The target is the UPF0735 ACT domain-containing protein B5G26_10595 from Anaerotignum.

Target sequence, possibly a single domain of the protein: MKEDKNFFIVDKSVLPEIFLKVMEVKNLLESKKEKTVQDAVNRVGISRSAFYKYRDAVHPLYENTRGKTVTIAANLDDTPGLLSAVLNSIATEGANILTINQTIPINGIANVTITIETNEMQGEFGRLMTQLENLQGMQSIKIIGRE

Starting binder sequence: NRLLTTEDVLRIPNVRAILDYLRALARRFGARLRIRPVLDPPERRRDQGEPVYAYTLHIFAAFDRGGRVREFQFNFQHAQPIRQ

In silico complex, binder last:
């Protein structure tokens, strides 16, 4: 049984401040900018008890991808350099590309499916997705598979 | 019209981007890279009502560092219009 049937997706702008701070503590620990929970909660300005109360209840949209193989589907302009920028972004974040499949471009838009390993990533997968979403010429990108 | 060879397909910019990525990765890890491109026989099909030759290029890449081999596969499709 999957735990995700007990969750909703909500915009950050409607979340109480305490939940945003809990996510900030998680980010500090995951990025290793702080080594202990106590130091992280002190830096962010919440109590240890508040952090543990909400830690497992609030998650980033992409949290379940760490240490997994993830398949993403992208529609991008068929222009020189864009695919290279995608590959470089993935490499810079420390992810490993296992496969790339590009289908025939339609109306100047290439559909590319990329399978990556995330187990040695230095940062969050969500940061990588945001970087890719912001590339000029990226029409759409989404996760289509996880293992 | 003339069917594309493997070398023709390898010169397509996005294929070159994949090859450049693999070469840069090999240099970064100090690995010996072996690349084996395999072009499937072209298929006649229609793409948005137009007759085309459809090509599928498979790129098999093996990274070898001190006898440890890791393999990757990349696939790329291309359509060539059929003209009289």

All structures and binding effects described here are predicted by computation, and none is measured.

## Round 1: F74W

The swap F74W, in the binder's fourth strand, is predicted to bind worse than the starting design. Phe74 rests against the target's strand residues Thr99 and Ile100, whereas the tryptophan variant cannot be placed reliably on the target. The larger double ring may not fit where the two strands meet. The starting design remains the template, the best design so far and the basis for the next swap.

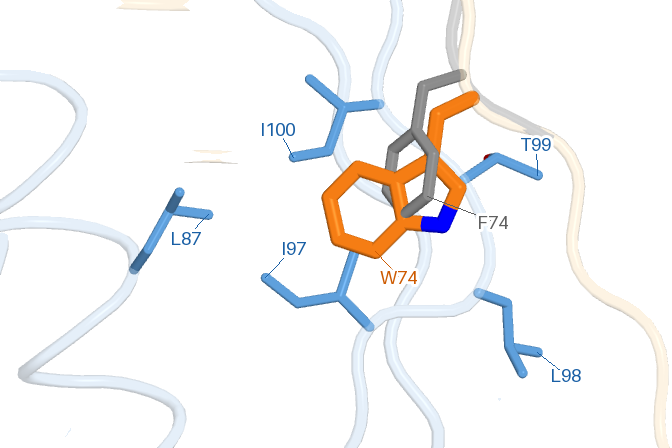
F74W beside target Ile97, Thr99 and Ile100, with the old side chain in gray, the new one in orange and target residues in blue. These views use one predicted model apiece and draw its polar contacts as dashes; the text counts only contacts that most of the models share.

## Round 2: Q77S

With Q77S, further along the same strand, predicted binding is essentially unchanged. Serine keeps both of the glutamine's interactions, a backbone hydrogen bond with target Gln102 and a contact with target Thr103. The long side chain and its amide therefore seem dispensable, but shortening it gains nothing, and the template keeps Gln77.

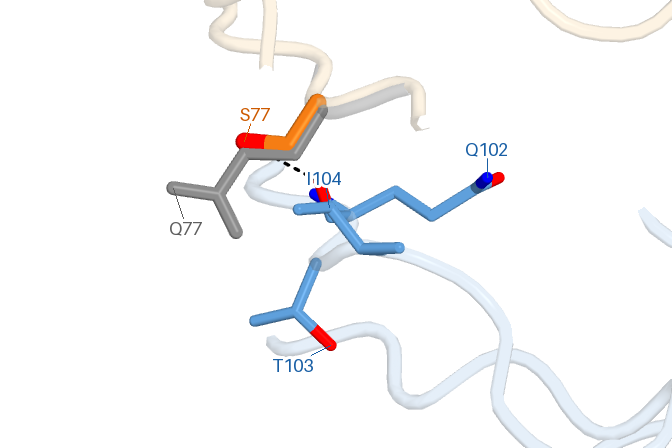
Q77S near target Gln102, Thr103 and Ile104, with the old binder overlaid on the new pose.

## Round 3: Q77W

Q77W puts tryptophan at the same position and ranks far worse. Glutamine sits along target Gln102 and Thr103, but no dependable binding arrangement emerges for this variant. A bulky, rigid ring plausibly keeps the two backbones from coming close enough to pair. The swap is dropped.

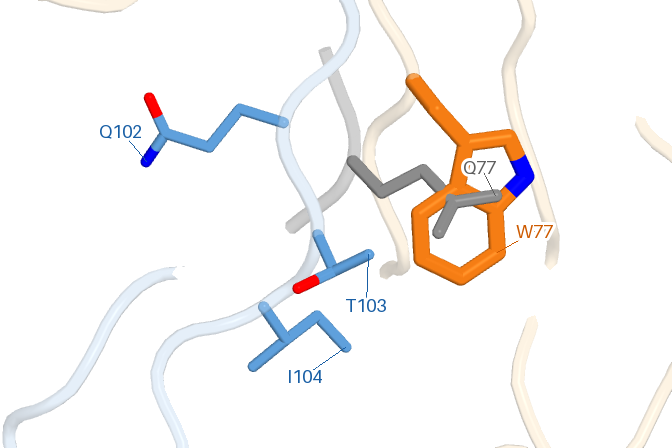
Q77W with target Gln102, Thr103 and Ile104.

## Round 4: F76D

The predicted effect of F76D, also in the fourth strand, is negative. Phe76 lies against target Gln102, and with aspartate the binder's placement becomes uncertain. The likely costs are the loss of a broad packing surface and the arrival of a charge that is hard to bury, though this swap cannot separate the two. Phe76 stays.

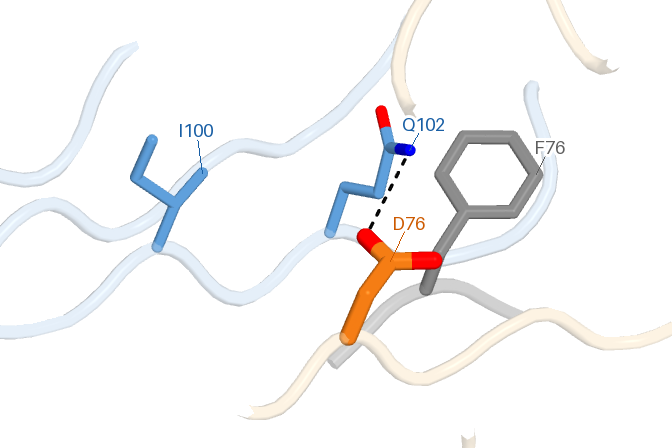
F76D next to target Ile100 and Gln102.

## Round 5: Q48Y

Q48Y, in a binder loop, ranks about level with the template. Glutamine only grazes the target's loop residues Ile106 and Asn107, while tyrosine makes fuller contact with Ile106. An aromatic ring is a reasonable partner for isoleucine, but a contact between two loops may be too exposed or mobile to add much. The swap is not carried forward.

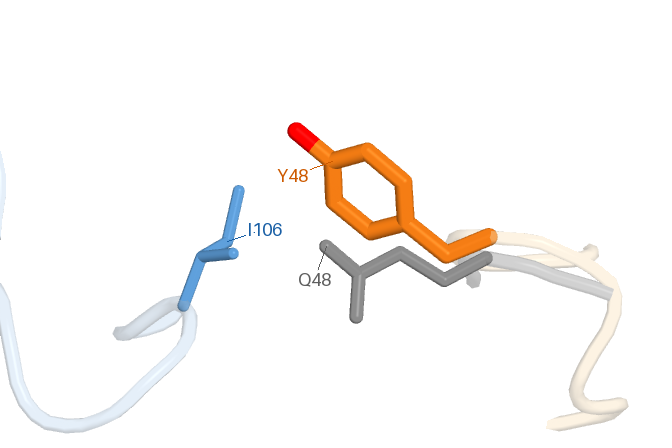
Q48Y beside target Ile106, with the old binder superimposed on the new pose.

## Round 6: Q77Y

Predicted binding is sharply reduced by Q77Y. The template pairs its backbone with target Gln102 here and touches target Thr103, but the tyrosine variant yields no trustworthy model of the complex. Together with the tryptophan result, this suggests that the site has little room for an aromatic ring, even one with a polar tip. Gln77 is retained.

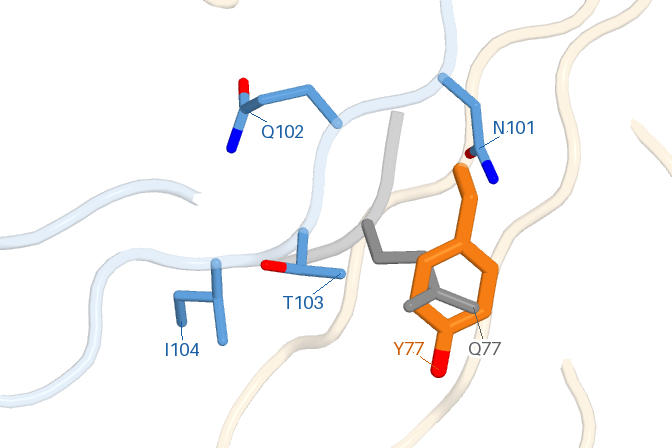
Q77Y along the target segment from Asn101 to Ile104.

## Round 7: I18Y

I18Y, in the binder's second helix, is predicted to be very harmful. Ile18 meets target Ile100 in a nonpolar contact, and with tyrosine there is no reliable pose from which to read new contacts. Crowding is a reasonable inference, since a long aromatic side chain could wedge the helix away from the target. The template is unchanged.

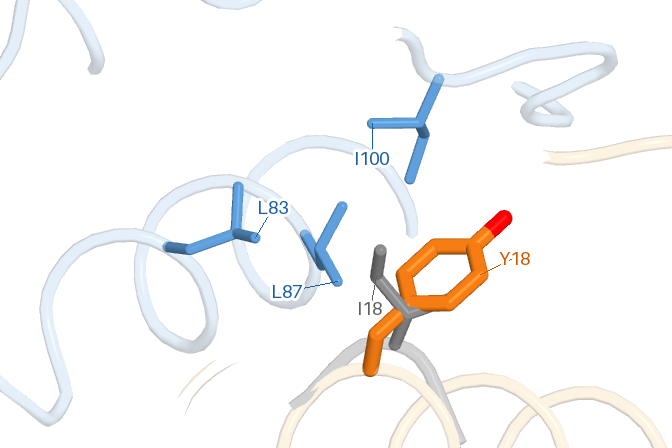
I18Y near target Leu83, Leu87 and Ile100, with the variant laid onto the earlier design's pose.

## Round 8: L25R

L25R, further along the second helix, is predicted to bind far better. Leu25 has no consistent contact with the target, whereas arginine reaches target Asn96 and donates a hydrogen bond to the backbone of target Ile97. Two hydrogen bonds also appear elsewhere, from binder Tyr21 to that same Ile97 backbone and from the backbone of binder Gln73 to target Thr99.

Arginine's length and polar tip seem well suited to the edge of a target strand, where leucine's side chain can form no hydrogen bond. The accompanying gains suggest that the neighbouring interface settles more closely too. This variant becomes the template.

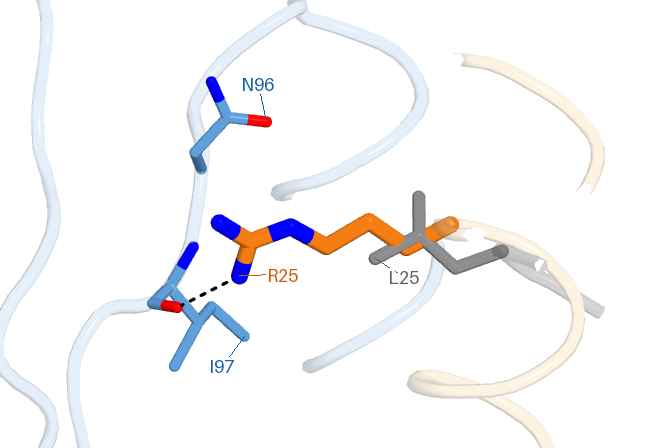
L25R with target Asn96 and Ile97.

## Round 9: F72V

F72V, in the fourth strand, is predicted to be harmless but brings no gain. Valine preserves the contact with target Leu98. Around it, binder Gln73 trades its hydrogen bond to target Thr99 for backbone pairing with Leu98, binder Phe74 gains contact with target Ile97, and binder Ile18 loses target Ile100. These shifts may offset one another. A smaller hydrophobic residue appears adequate, although the template keeps Phe72.

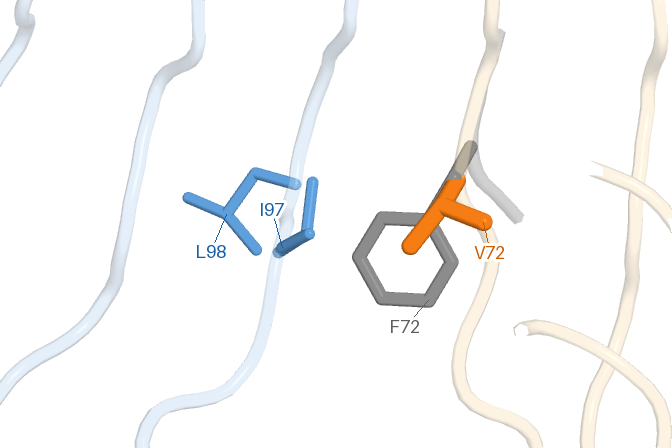
F72V beside target Ile97 and Leu98.

## Round 10: A54K

A54K, in the binder's third strand, leaves predicted binding about the same. Alanine scarcely reaches target Ile104, and lysine lies against it, presumably through the hydrocarbon part of its side chain. Any benefit may be cancelled by bringing a charge near a nonpolar residue. Ala54 remains.

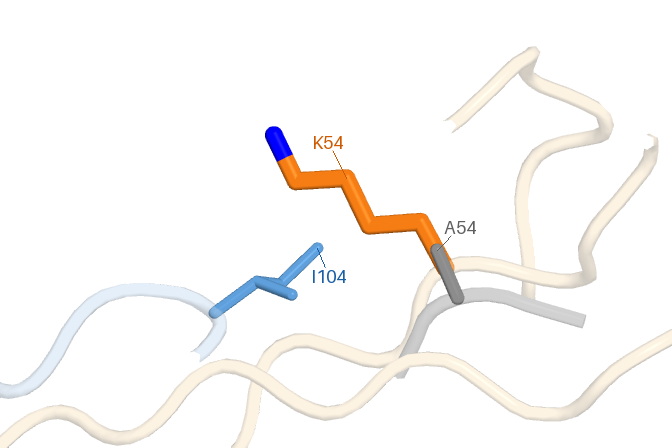
A54K next to target Ile104.

## Round 11: Q77V

The Q77V variant ranks far worse than the template. Valine retains the backbone pairing with target Gln102 and the contact with Thr103, and even adds target Ile104, while binder Gln73 loses its backbone hydrogen bond to target Thr99. These contacts do not readily explain so large a drop. One possibility is that valine, which branches right beside the backbone, strains the strand pairing in a way that glutamine and serine do not. The swap is discarded.

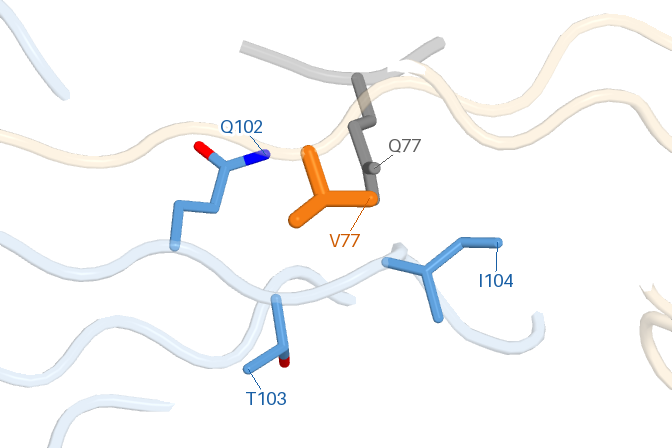
Q77V alongside target Gln102, Thr103 and Ile104.

## Round 12: D47I

The predicted effect of D47I, in the binder's second strand, is positive. Aspartate makes only glancing contact with target Ile104, while isoleucine nestles against it. Replacing a carboxylate with hydrocarbon probably gives this nonpolar loop residue a more compatible neighbour and shields it from water. D47I joins L25R in the template.

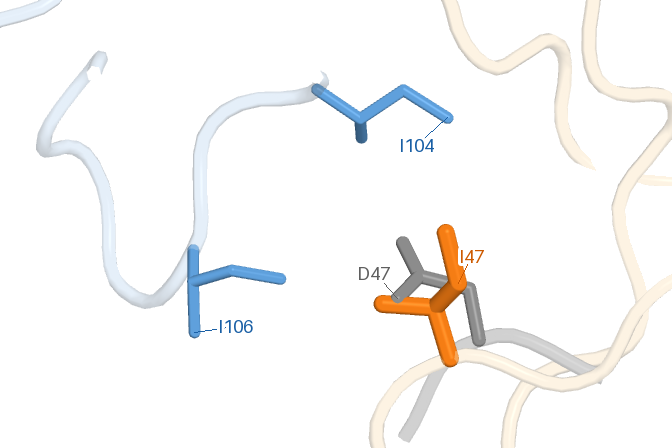
D47I with target Ile104 and Ile106.

## Round 13: Q77M

Predicted binding is about unchanged with Q77M. Like glutamine in the current template, methionine pairs its backbone with target Gln102 and contacts target Thr103 and Ile104. Shape seems to matter more than polarity here: glutamine, serine and methionine have neither a ring nor a branch next to the backbone, and each of the poorly ranked replacements has one or the other. The template keeps Gln77.

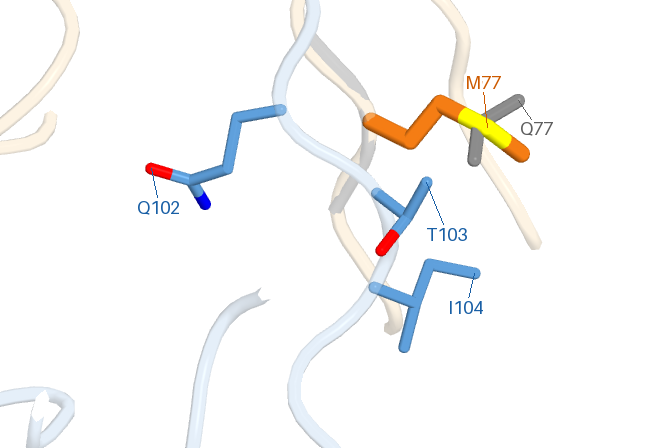
Q77M near target Gln102, Thr103 and Ile104.

## Round 14: I18G

I18G removes a side chain from the second helix and is predicted to be helpful. The contact with target Ile100 disappears, and glycine only brushes target Leu87. Elsewhere, binder Pro13 gains contact with target Pro80, and binder Phe72 with target Ile97. Binder Arg25 exchanges its hydrogen bond to the target's Ile97 backbone for one to Asn96. Binder Phe29 loses contact with that asparagine, and binder Gln73 loses its backbone hydrogen bond to target Thr99.

Glycine usually destabilizes a helix and offers little packing, so the benefit is probably indirect. Less bulk may let the helix seat differently, which also fits the poor result for tyrosine here. I18G is carried into the template.

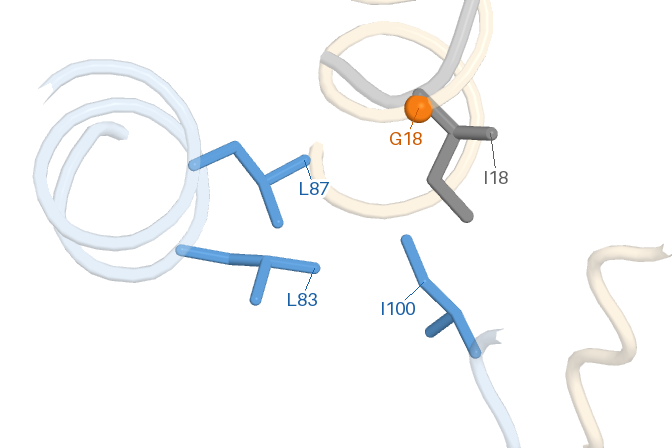
I18G facing target Leu83, Leu87 and Ile100.

## Round 15: F74Y

F74Y ranks about the same as the template. Tyrosine maintains the ring's contacts with target Ile97, Thr99 and Ile100 and adds a hydrogen bond to the Ile97 backbone. That bond may merely repay the cost of taking the hydroxyl out of water. The site seems to accept a single aromatic ring more readily than tryptophan, although tryptophan was tested on an earlier template. Phe74 is kept.

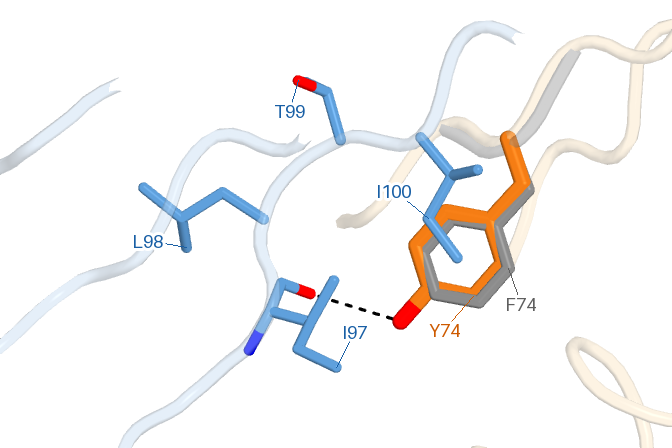
F74Y along target Ile97 to Ile100, with the old binder overlaid on the new pose.

## Round 16: H78L

The predicted effect of H78L, in the fourth strand, is neutral. Histidine and leucine both sit at the fringe of target Ile104, so the more hydrophobic side chain appears to find little to cover. Neighbouring binder Gln77 loses a backbone hydrogen bond to target Gln102, with no evident cost. His78 stays in the template.

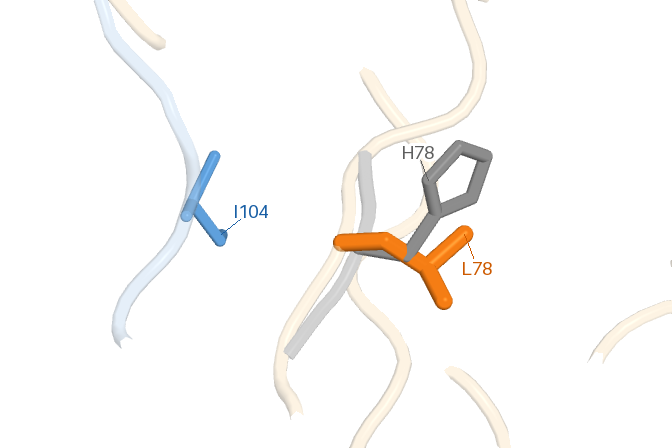
H78L near target Ile104.

## Round 17: N75M

N75M, in the middle of the fourth strand, is predicted to bind about as well as the template. Both residues form backbone hydrogen bonds with target Ile100 and Gln102. The asparagine side chain also hydrogen-bonds to target Asn101, whereas methionine simply leans against it. The backbone pairing is probably the main contribution of this position. The swap is not adopted.

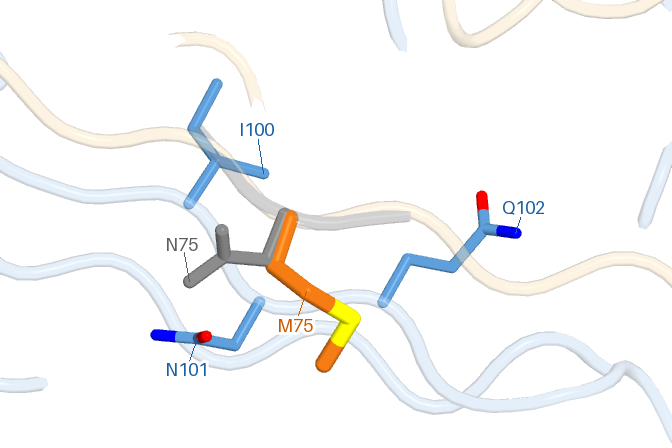
N75M with target Ile100, Asn101 and Gln102.

## Round 18: R70N

R70N, early in the fourth strand, is predicted to be harmless, with no advantage either. The salt bridge from Arg70 to target Glu117 is lost, and asparagine finds no lasting partner. Binder Arg28 gains a hydrogen bond to the backbone of target Ala91, while binder Arg25 loses its bond to target Asn96 and binder Gln48 loses contact with target Ile106. The salt bridge thus looks dispensable, perhaps because it is exposed to water or because the new bond compensates. The template retains Arg70.

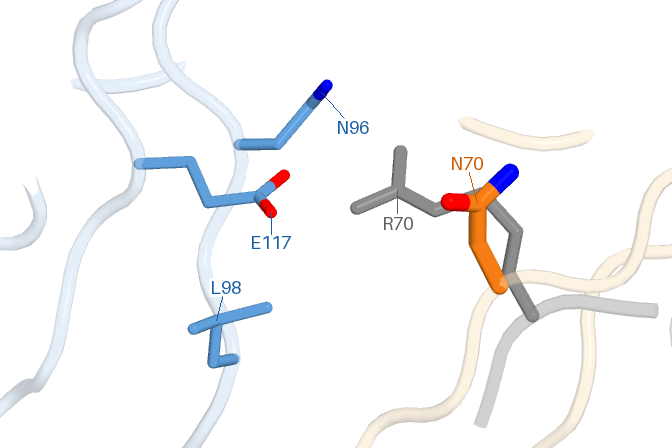
R70N with target Asn96, Leu98 and Glu117.

## The resulting design

The best design of the series carries I18G/L25R/D47I. It ranks far better than the starting binder, and its interface is predicted with confidence.

Final binder sequence: NRLLTTEDVLRIPNVRAGLDYLRARARRFGARLRIRPVLDPPERRRIQGEPVYAYTLHIFAAFDRGGRVREFQFNFQHAQPIRQ

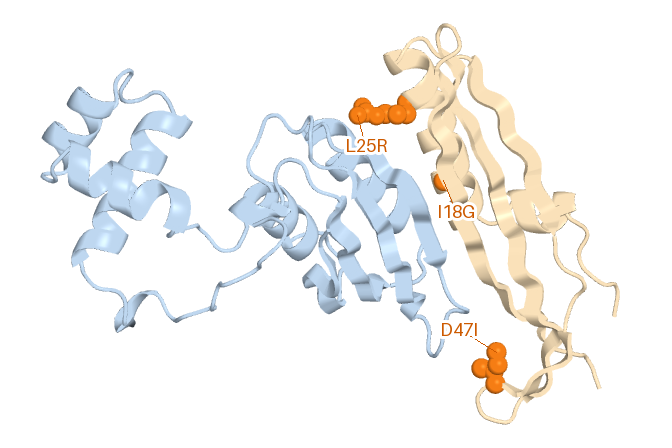
The whole final complex, with the target in pale blue, the binder in pale orange and the side chains that differ from the start as orange spheres.

## What the target wants from a binder

The predictions favor a binder strand paired with the target's strand from Leu98 to Gln102, held by the backbones of binder Gln73, Asn75 and Gln77. Hydrophobic side chains lie between these anchors. Binder position 72 accepts phenylalanine or valine, position 74 accepts phenylalanine or tyrosine, and position 76 does better with phenylalanine than with aspartate. Position 75 tolerates asparagine or methionine, while position 77 suits a small or flexible residue such as serine, glutamine or methionine.

On the binder's second helix, the predictions favor arginine at position 25, the swap with the largest predicted gain. In the final model it hydrogen-bonds to target Asn96 and the backbone of Ala95. Nearby, binder Tyr21 covers target Leu87, Ala91 and Ile97, and binder Asn14 bonds to target Gln102, though neither position is tested by a swap. Glycine is the best of the residues compared at binder position 18. Beside the target's Ile104 loop, isoleucine is preferred over aspartate at binder position 47.

The binder residues to avoid, according to these predictions, are tyrosine at 18, tryptophan at 74, aspartate at 76, and tryptophan, tyrosine or valine at 77. The swaps tried at 48, 54, 70 and 78 make little difference, so an added contact alone is no assurance of better predicted binding.